Fitting an antibody to a PIN domain nuclease

How does a binder cover greasy side chains when charged ones lie all around them? That is the problem posed by this site on a PIN domain nuclease from Opitutae. Methionine, proline, isoleucine and phenylalanine offer nonpolar surface, but their neighbours include glutamates, aspartates and arginines, which are costly to strip of water without a polar partner.

Target sequence: MVLVDTSVWIDFLRQGNEKLKKLLEDGEVVTHPLVIGELHIGNISKRKQFIKLLDDLPAIRECSHTEVLYFIEERKLYGKGIGYFDAAILCSAIIFETPLWTLDKRLDSISEALTSRWR

Starting antibody Fv: VH: EVQLVQSGAEVKKPGESLKISCKGSGYKFTHSYIGWVRQMPGKGLEWMGIIYPNNSKTRYSPSFQGQVTISADKSITTAYLQWSSLKASDTAMYYCARQDLNKYYYALDLWGQGTLVTVSS VL: DIVMTQTPLSSPVTLGQPASISCRSSQSLRRLANINFLSWLQQRPGQPPRLLIYEASNRFSGVPDRFSGSGAGTDFTLKISRVEAEDVGVYYCMQSLNGTYTFGGGTKVEIK

Here is the predicted structure of the unmutated complex.
């Protein structure tokens, strides 16, 4: 299973992504409530079709705000150039053992250091 | 109604094969794992293994690795537990149980009614 | 393998009195963010198990508030504040760390 973040979904919507397409066909893709939220705010071509695709995918459990704050302190994620949503998504990936795929270089580097990176 | 419904009781002889089923309904079957649990007569619960039906990947308890096969057909929302050659020691109650991917911290939140398997000569 | 040890094996209780069941794991069940991967199950006579408590202390939907869970790490407790006749059965703790499951040996609660 792989948790696919917003950056990968945006790449897919703009120019396709054969790697993501294969993972979707193989039943390996998991979403996250915050990723879904970020995608909903965007200007999506074929919006109805894409939202249905997202609704048909399993979503990993969102950590509570308190759980995310604890995670930030425990793993010293402050001051590393990632946002709160990035930390919350990474929290879920680690707690529920679902490797994260991201095209954001800072988040990818942090995910690798925490052994949560998907390749 | 959200439920797991298992196939009926089985009476078999040693050496026979058997495949029992667990059908999920009322929820998104591909959004959860299905585990199998053995309860020998008068004994406690033993985890046998788990399957993620969406990708068909399995994980077995070391005690059951190579002893049973766990499978699923997501098109009919059904998981299976299978023996190629039953032994008398396989006489037990077998439960399937759901691990909801996104709710209960891997707890087994939904249980089937059980399938009694009796293996005797 | 994570070993789960339950005590007592049998807990005969006078109706309306409390019961307390202990569960110990051979390793910490605590993951990051202070999440403990420990559940409690109830199996009434002739019935399948049902979930009572998840994440050490959270009551599952429909479970009466006389059931409470506590503990962290390696030591956990299930309490029934006032035992009722319908509470007769066997109670199991279960660990779910790393996508594997191990059950305690069970505790039989019965009315004396």
């Amino acid at each position: 299973m792989v948790l696919v973040d917003t950056s990968v979904w945006i790449d897919f919507l703009r120019q396709g992504n054969e790697k993501l397409k294969k993972l979707l066909e193989d039943g390996e893709v998991v979403t996250h409530p915050l990723v879904i939220g970020e995608l909903h705010i965007g200007n999506i071509s074929k919006r109805k079709q894409f939202i249905k695709l997202l609704d048909d995918l399993p979503a990993i459990r969102e950590c509570s705000h308190t759980e995310v704050l604890y995670f930030i302190e425990e793993r010293k994620l402050y001051g590393k150039g990632i946002g709160y949503f990035d930390a919350a998504i990474l929290c879920s990936a680690i707690i529920f053992e679902t490797p994260l795929w991201t095209l954001d270089k800072r988040l990818d580097s942090i995910s690798e250091a925490l052994t949560s990176r998907w390749r | 109604e959200v439920q797991l419904v298992q196939s009926g009781a089985e009476v078999k002889k040693p050496g026979e094969s058997l495949k029992i089923s667990c059908k999920g309904s009322g929820y998104k079957f591909t959004h959860s794992y299905i585990g199998w649990v053995r309860q020998m007569p008068g004994k406690g619960l033993e985890w046998m293994g788990i399957i993620y039906p969406n990708n068909s990947k399995t994980r077995y308890s070391p005690s059951f690795q190579g002893q049973v096969t766990i499978s699923a057909d997501k098109s009919i929302t059904t998981a299976y537990l299978q023996w190629s050659s039953l032994k008398a020691s396989d006489t037990a109650m077998y439960y399937c149980a759901r691990q909801d991917l996104n709710k209960y911290y891997y707890a087994l939140d939904l249980w089937g009614q059980g399938t009694l398997v009796t293996v005797s000569s | 393998d994570i070993v789960m040890t339950q005590t007592p094996l049998s807990s005969p209780v006078t109706l309306g009195q409390p019961a307390s069941i202990s569960c110990r794991s051979s390793q910490s069940l605590r993951r990051l963010a202070n999440i403990n991967f420990l559940s409690w199950l109830q199996q009434r006579p002739g019935q399948p198990p049902r979930l009572l408590i998840y994440e050490a202390s959270n009551r599952f939907s429909g479970v009466p508030d006389r059931f409470s869970g506590s503990g962290a790490g390696t030591d956990f407790t299930l309490k029934i504040s006032r035992v009722e006749a319908e509470d007769v059965g066997v109670y199991y703790c279960m660990q779910s760390l790393n996508g594997t499951y191990t059950f305690g040996g069970g505790t039989k609660v019965e009315i004396k």

HC and LC mark the binder's heavy and light chains, and residues with neither label belong to the target. Numbering runs sequentially along each chain. All structures and binding outcomes here come from computation, and none is measured. Each design is compared with its parent, the best design up to that point.

What happens when HC L101A trims a leucine in CDR-H3 to alanine?

Result: The modelled interaction gets much weaker. HC Leu101 rests against Met1 and Pro58, and a methyl group probably cannot fill the same nonpolar space. The variant has no reliable pose, so this is an inference from the parent.

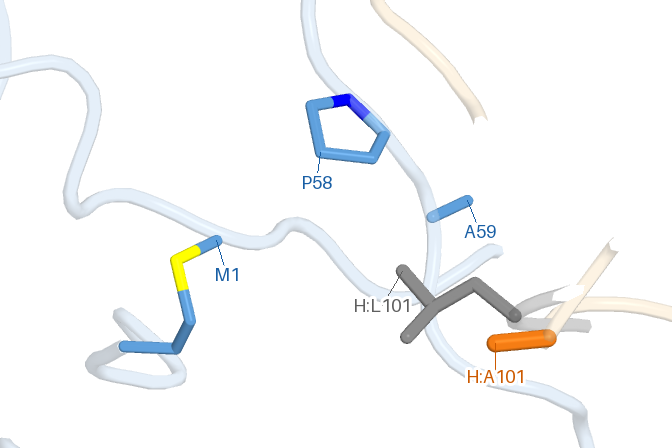
HC L101A beside Met1, Pro58 and Ala59, with the old side chain gray, the new one orange and target residues blue. Only one of the repeated predictions is pictured each time, with dashes for its possible hydrogen bonds; the description keeps to bonds found in a majority of the models.

How does HC Y106I, also in CDR-H3, fare?

Result: It is far inferior by the score. HC Tyr106 lies against Phe96 and hydrogen bonds to its backbone. Isoleucine has neither ring nor hydroxyl, and its branched shape may fit poorly, though its placement is uncertain.

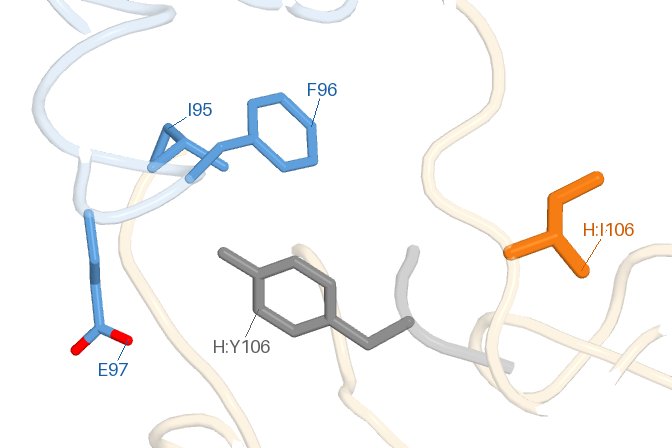
HC Y106I, overlaid on the parent's pose, near Ile95, Phe96 and Glu97.

What does a larger ring in CDR-H1 do, as in HC H31Y?

Result: The predicted interaction weakens. HC His31 hydrogen bonds to the backbone of Asp56 and touches Pro58. Tyrosine holds its polar group farther out and may overshoot that backbone, but there is no dependable structure to confirm it.

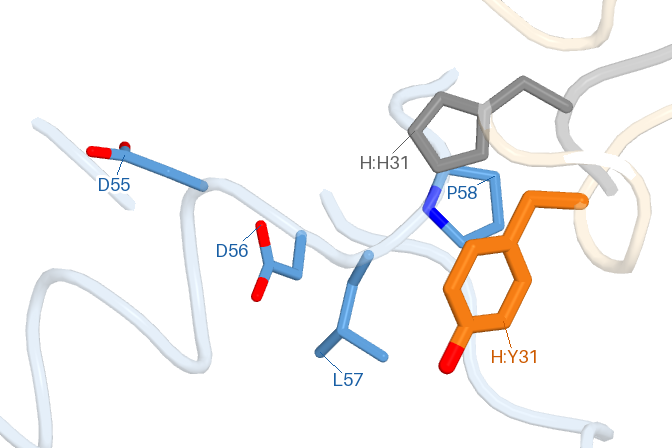
HC H31Y with Asp55, Asp56, Leu57 and Pro58.

What follows when HC N55W puts tryptophan into CDR-H2?

Result: By the score, this design is far inferior. HC Asn55 sits against Glu28 and hydrogen bonds to it, an amide being a natural donor to a carboxylate. The variant cannot be placed with confidence, but a bulky indole seems unlikely to reproduce that geometry.

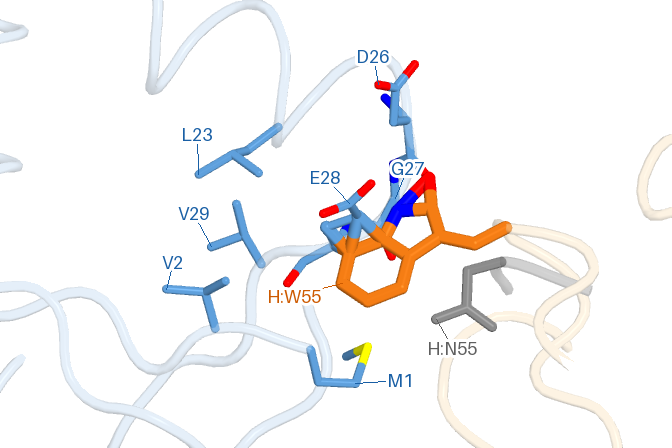
HC N55W amid target residues including Met1, Asp26, Gly27 and Glu28.

And if the neighbouring amide grows by one carbon, through HC N54Q?

Result: The modelled interaction gets weaker. HC Asn54 touches Gly27 and hydrogen bonds to its backbone, whereas glutamine keeps only the touch. Packing also disappears between HC Asn55 and Glu28 and between HC Leu101 and Met1. Reach appears to matter even when the functional group is unchanged.

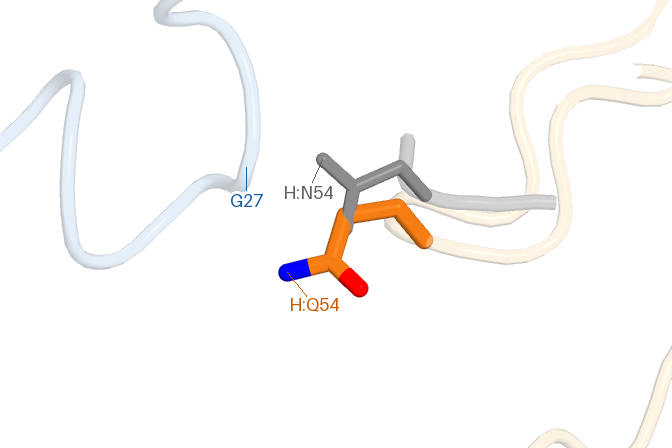
HC N54Q next to Gly27.

In CDR-L1, what is the effect of LC I35H?

Result: The design is inferior by the score. Histidine contacts Glu67 and Ile95 just as isoleucine does, so the cause may lie elsewhere. LC Leu32 picks up Ile95 and LC Ala33 picks up Tyr70, but HC Tyr105 loses its hydrogen bond to Arg61, and the packing of HC Asn55 with Glu28 and HC Leu101 with Met1 goes too.

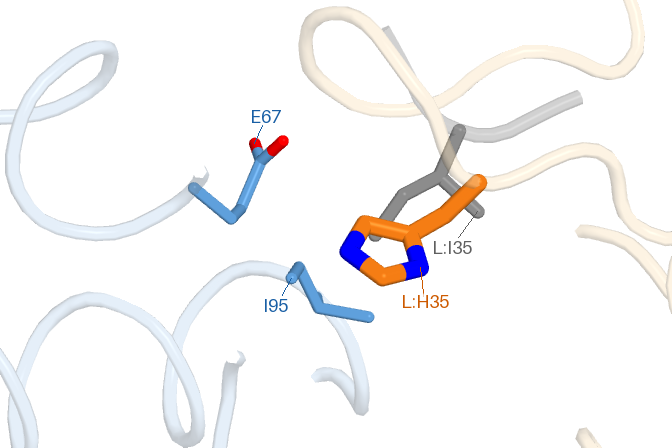
LC I35H with Glu67 and Ile95.

How does CDR-H3 respond to HC Y105N, a ring exchanged for a small amide?

Result: The computed interaction is weaker. HC Tyr105 hydrogen bonds to Arg61 and Glu67 while leaning on Arg61 and Phe96. Asparagine keeps only Phe96, presumably for lack of reach, and LC Asn34 leaves Tyr70. New contacts, including a salt bridge from LC Glu55 to Arg61, apparently do not compensate.

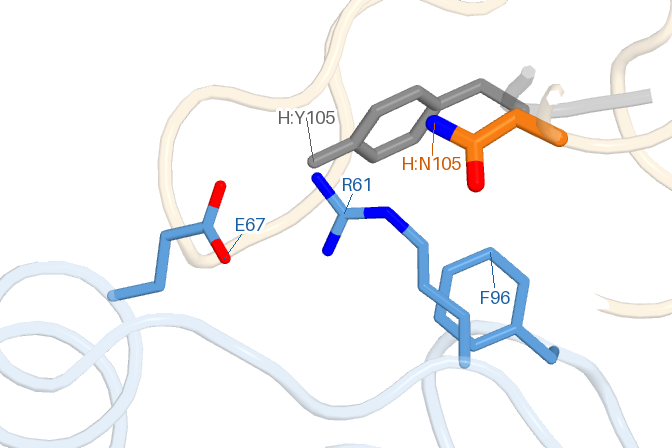
HC Y105N among Arg61, Glu67 and Phe96.

What comes of adding a ring to CDR-L1 with LC A33F?

Result: The modelled interaction becomes far weaker. LC Ala33 sits directly against Glu67, so a phenyl group may crowd the target helix or shield that acid from water. Without a trustworthy pose, both explanations are tentative.

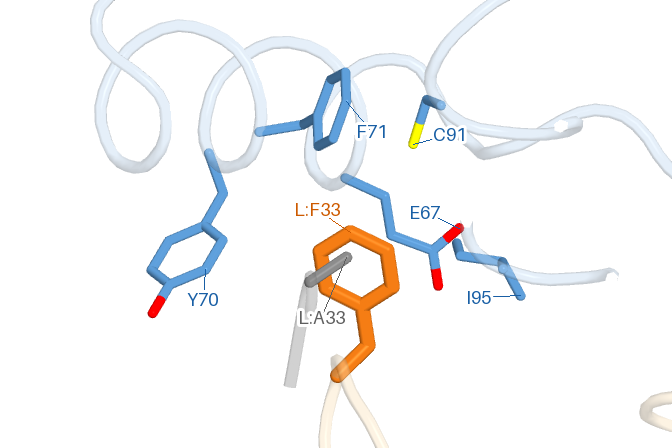
LC A33F near Glu67, Tyr70, Phe71, Cys91 and Ile95.

Back in CDR-H2, how does the hydroxyl-bearing ring of HC N55Y do?

Result: It is far inferior by the score, and its pose is unresolved. Like tryptophan, tyrosine can donate a hydrogen bond, but probably not from where the compact HC Asn55 meets Glu28. The starting design is still the parent.

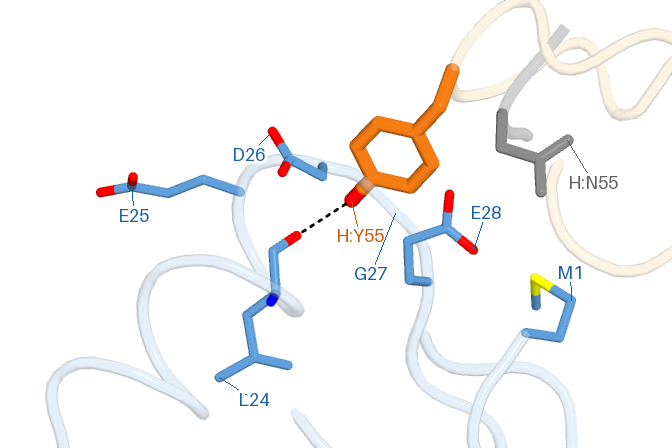
HC N55Y with target residues including Met1, Asp26, Gly27 and Glu28.

What if HC N102S shortens a polar side chain in CDR-H3?

Result: The modelled interaction gets stronger, and this design becomes the parent. HC Asn102 hydrogen bonds to the backbone of Ala59 and presses on Arg61, while serine only grazes Ala59, Ile60 and Arg61. LC Ala33 gains contact with Ile95. The contacts do not readily explain the gain, although a smaller residue may let the loop settle more comfortably.

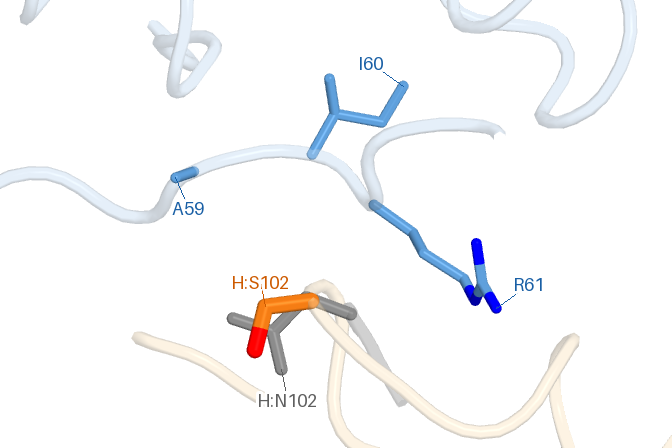
HC N102S alongside Ala59, Ile60 and Arg61.

What does exchanging one positive charge for another do in CDR-L1, with LC R31K?

Result: The design is superior by the score, so the mutation joins HC N102S in the parent. Lysine keeps arginine's salt bridge to Glu97, its contact with Ile95 and its hydrogen bond to the Ile95 backbone, giving up only the packing against Glu97. Next door, LC Leu32 shifts from Glu74 and Arg75 to Glu67, Tyr70 and Ile95, while LC Ala33 stops packing against Glu67. The benefit may come from this rearrangement around a preserved charge pair.

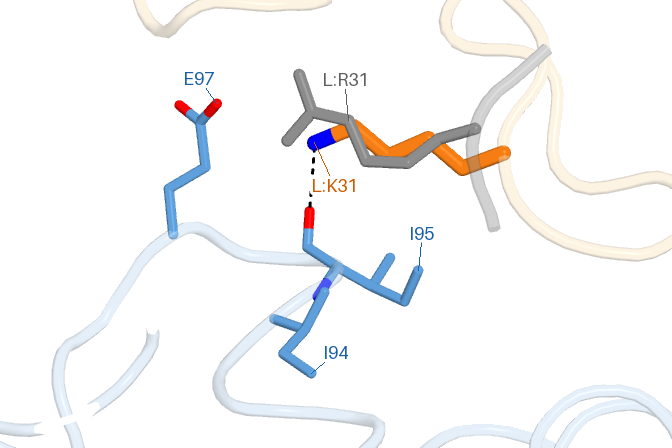
LC R31K with Ile94, Ile95 and Glu97.

How do HC N55I in CDR-H2 and LC N34H in CDR-L1 behave together?

Result: The predicted interaction is much weaker, and neither mutation is kept. HC Ile55 touches Gly27 and Glu28 but cannot supply asparagine's hydrogen bond. LC Asn34, whose backbone bonds to Glu67 in this parent, becomes a histidine that merely brushes Thr66. The salt bridge from HC Lys57 to Glu28 is among the other losses, although LC Glu55 gains one to Arg61. The blame cannot be assigned to either mutation alone.

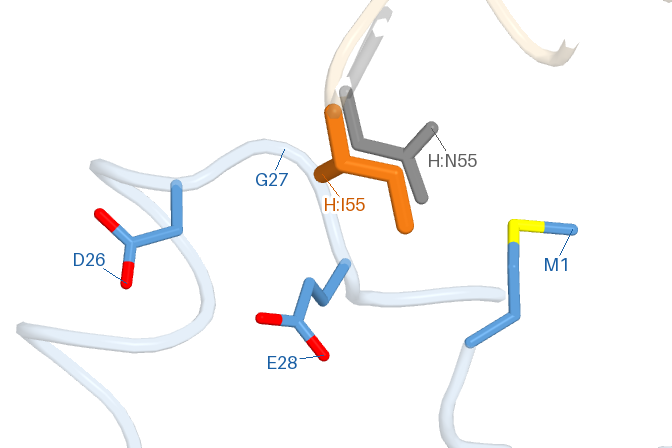
HC N55I near Met1, Asp26, Gly27 and Glu28.

What about pairing HC Y106S in CDR-H3 with LC L32D in CDR-L1?

Result: The modelled interaction strengthens, and both mutations enter the parent. HC Ser106 has no lasting contact with the target, but HC Tyr105 takes over the hydrogen bond to the Phe96 backbone and releases Arg61. A backbone-to-backbone bond forms between HC Leu101 and Arg61.

LC Asp32 trades leucine's contacts with Glu67, Tyr70, Phe71 and Ile95 for a place against Glu74 and Arg75, forming a salt bridge with the arginine. Its like charge near Glu74 may be offset by a new bridge from LC Arg30 to that glutamate. LC Ala33 loses its bond to Glu67 and its contact with Tyr70. Neither mutation can be credited separately, but HC Tyr106 is dispensable in this setting, so the earlier isoleucine result may reflect that residue's shape or its different parent.

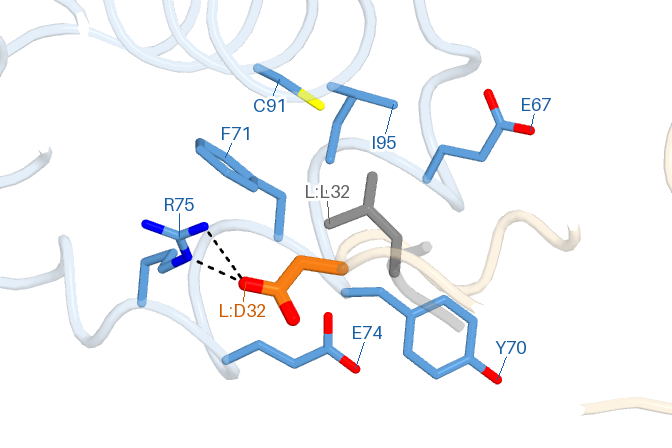
LC L32D among target residues including Tyr70, Phe71, Glu74, Arg75 and Ile95.

What happens when HC N55D keeps the side chain's shape in CDR-H2 but adds a charge?

Result: The design is inferior by the score, and the parent stands. Aspartate replaces the hydrogen bond and packing against Glu28 with a nearby negative charge, which probably repels it. Across the interface, LC Asp32 shifts its packing from Glu74 and Arg75 to Phe71 and Ile95. Every replacement tried at HC Asn55 is consistent with a preference for a small, neutral donor.

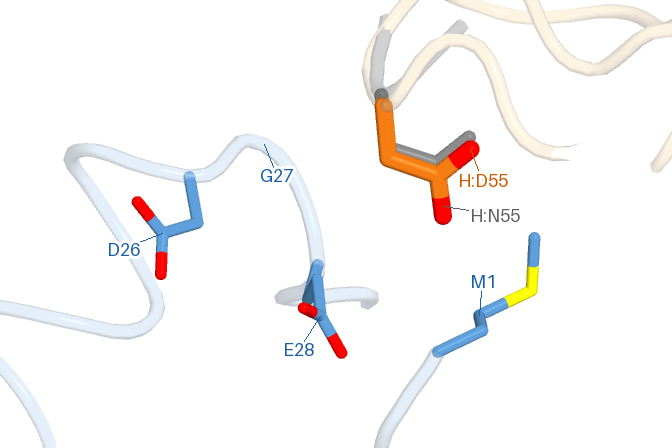
HC N55D beside Met1, Asp26, Gly27 and Glu28.

The best design overall carries HC N102S, HC Y106S, LC R31K and LC L32D. It is far superior to the start by the score, and its interface is predicted with confidence.

Its sequence: VH: EVQLVQSGAEVKKPGESLKISCKGSGYKFTHSYIGWVRQMPGKGLEWMGIIYPNNSKTRYSPSFQGQVTISADKSITTAYLQWSSLKASDTAMYYCARQDLSKYYSALDLWGQGTLVTVSS VL: DIVMTQTPLSSPVTLGQPASISCRSSQSLRKDANINFLSWLQQRPGQPPRLLIYEASNRFSGVPDRFSGSGAGTDFTLKISRVEAEDVGVYYCMQSLNGTYTFGGGTKVEIK

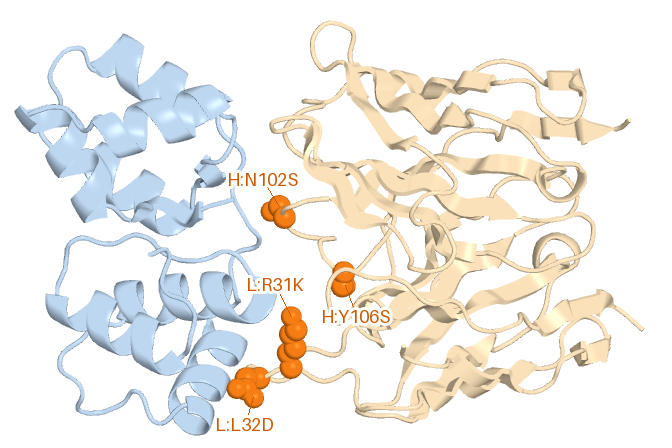
The whole final complex, with the target pale blue, the binder pale orange and side chains that differ from the start as orange spheres.

What, then, does this target want? The predictions favor nonpolar cover in specific places, with leucine at HC 101 over Met1 and Pro58 and tyrosine at HC 105 against Phe96. They favor compact hydrogen bonding groups nearby: histidine at HC 31 for the Asp56 backbone, and asparagines at HC 54 and HC 55 for Gly27 and Glu28. In the best model, the surrounding charges meet their opposites, with HC Lys57 at Glu28, LC Arg30 at Glu74, LC Lys31 at Glu97, LC Asp32 at Arg75 and LC Glu55 at Arg61.

Serine is favored at HC 102, and is supported at HC 106 only in company with LC Asp32. The predictions argue against large rings at HC 55 and LC 33, an acid at HC 55, a longer amide at HC 54, histidine at LC 35 and isoleucine at HC 106. Overall, they favor matching reach and charge over adding bulk.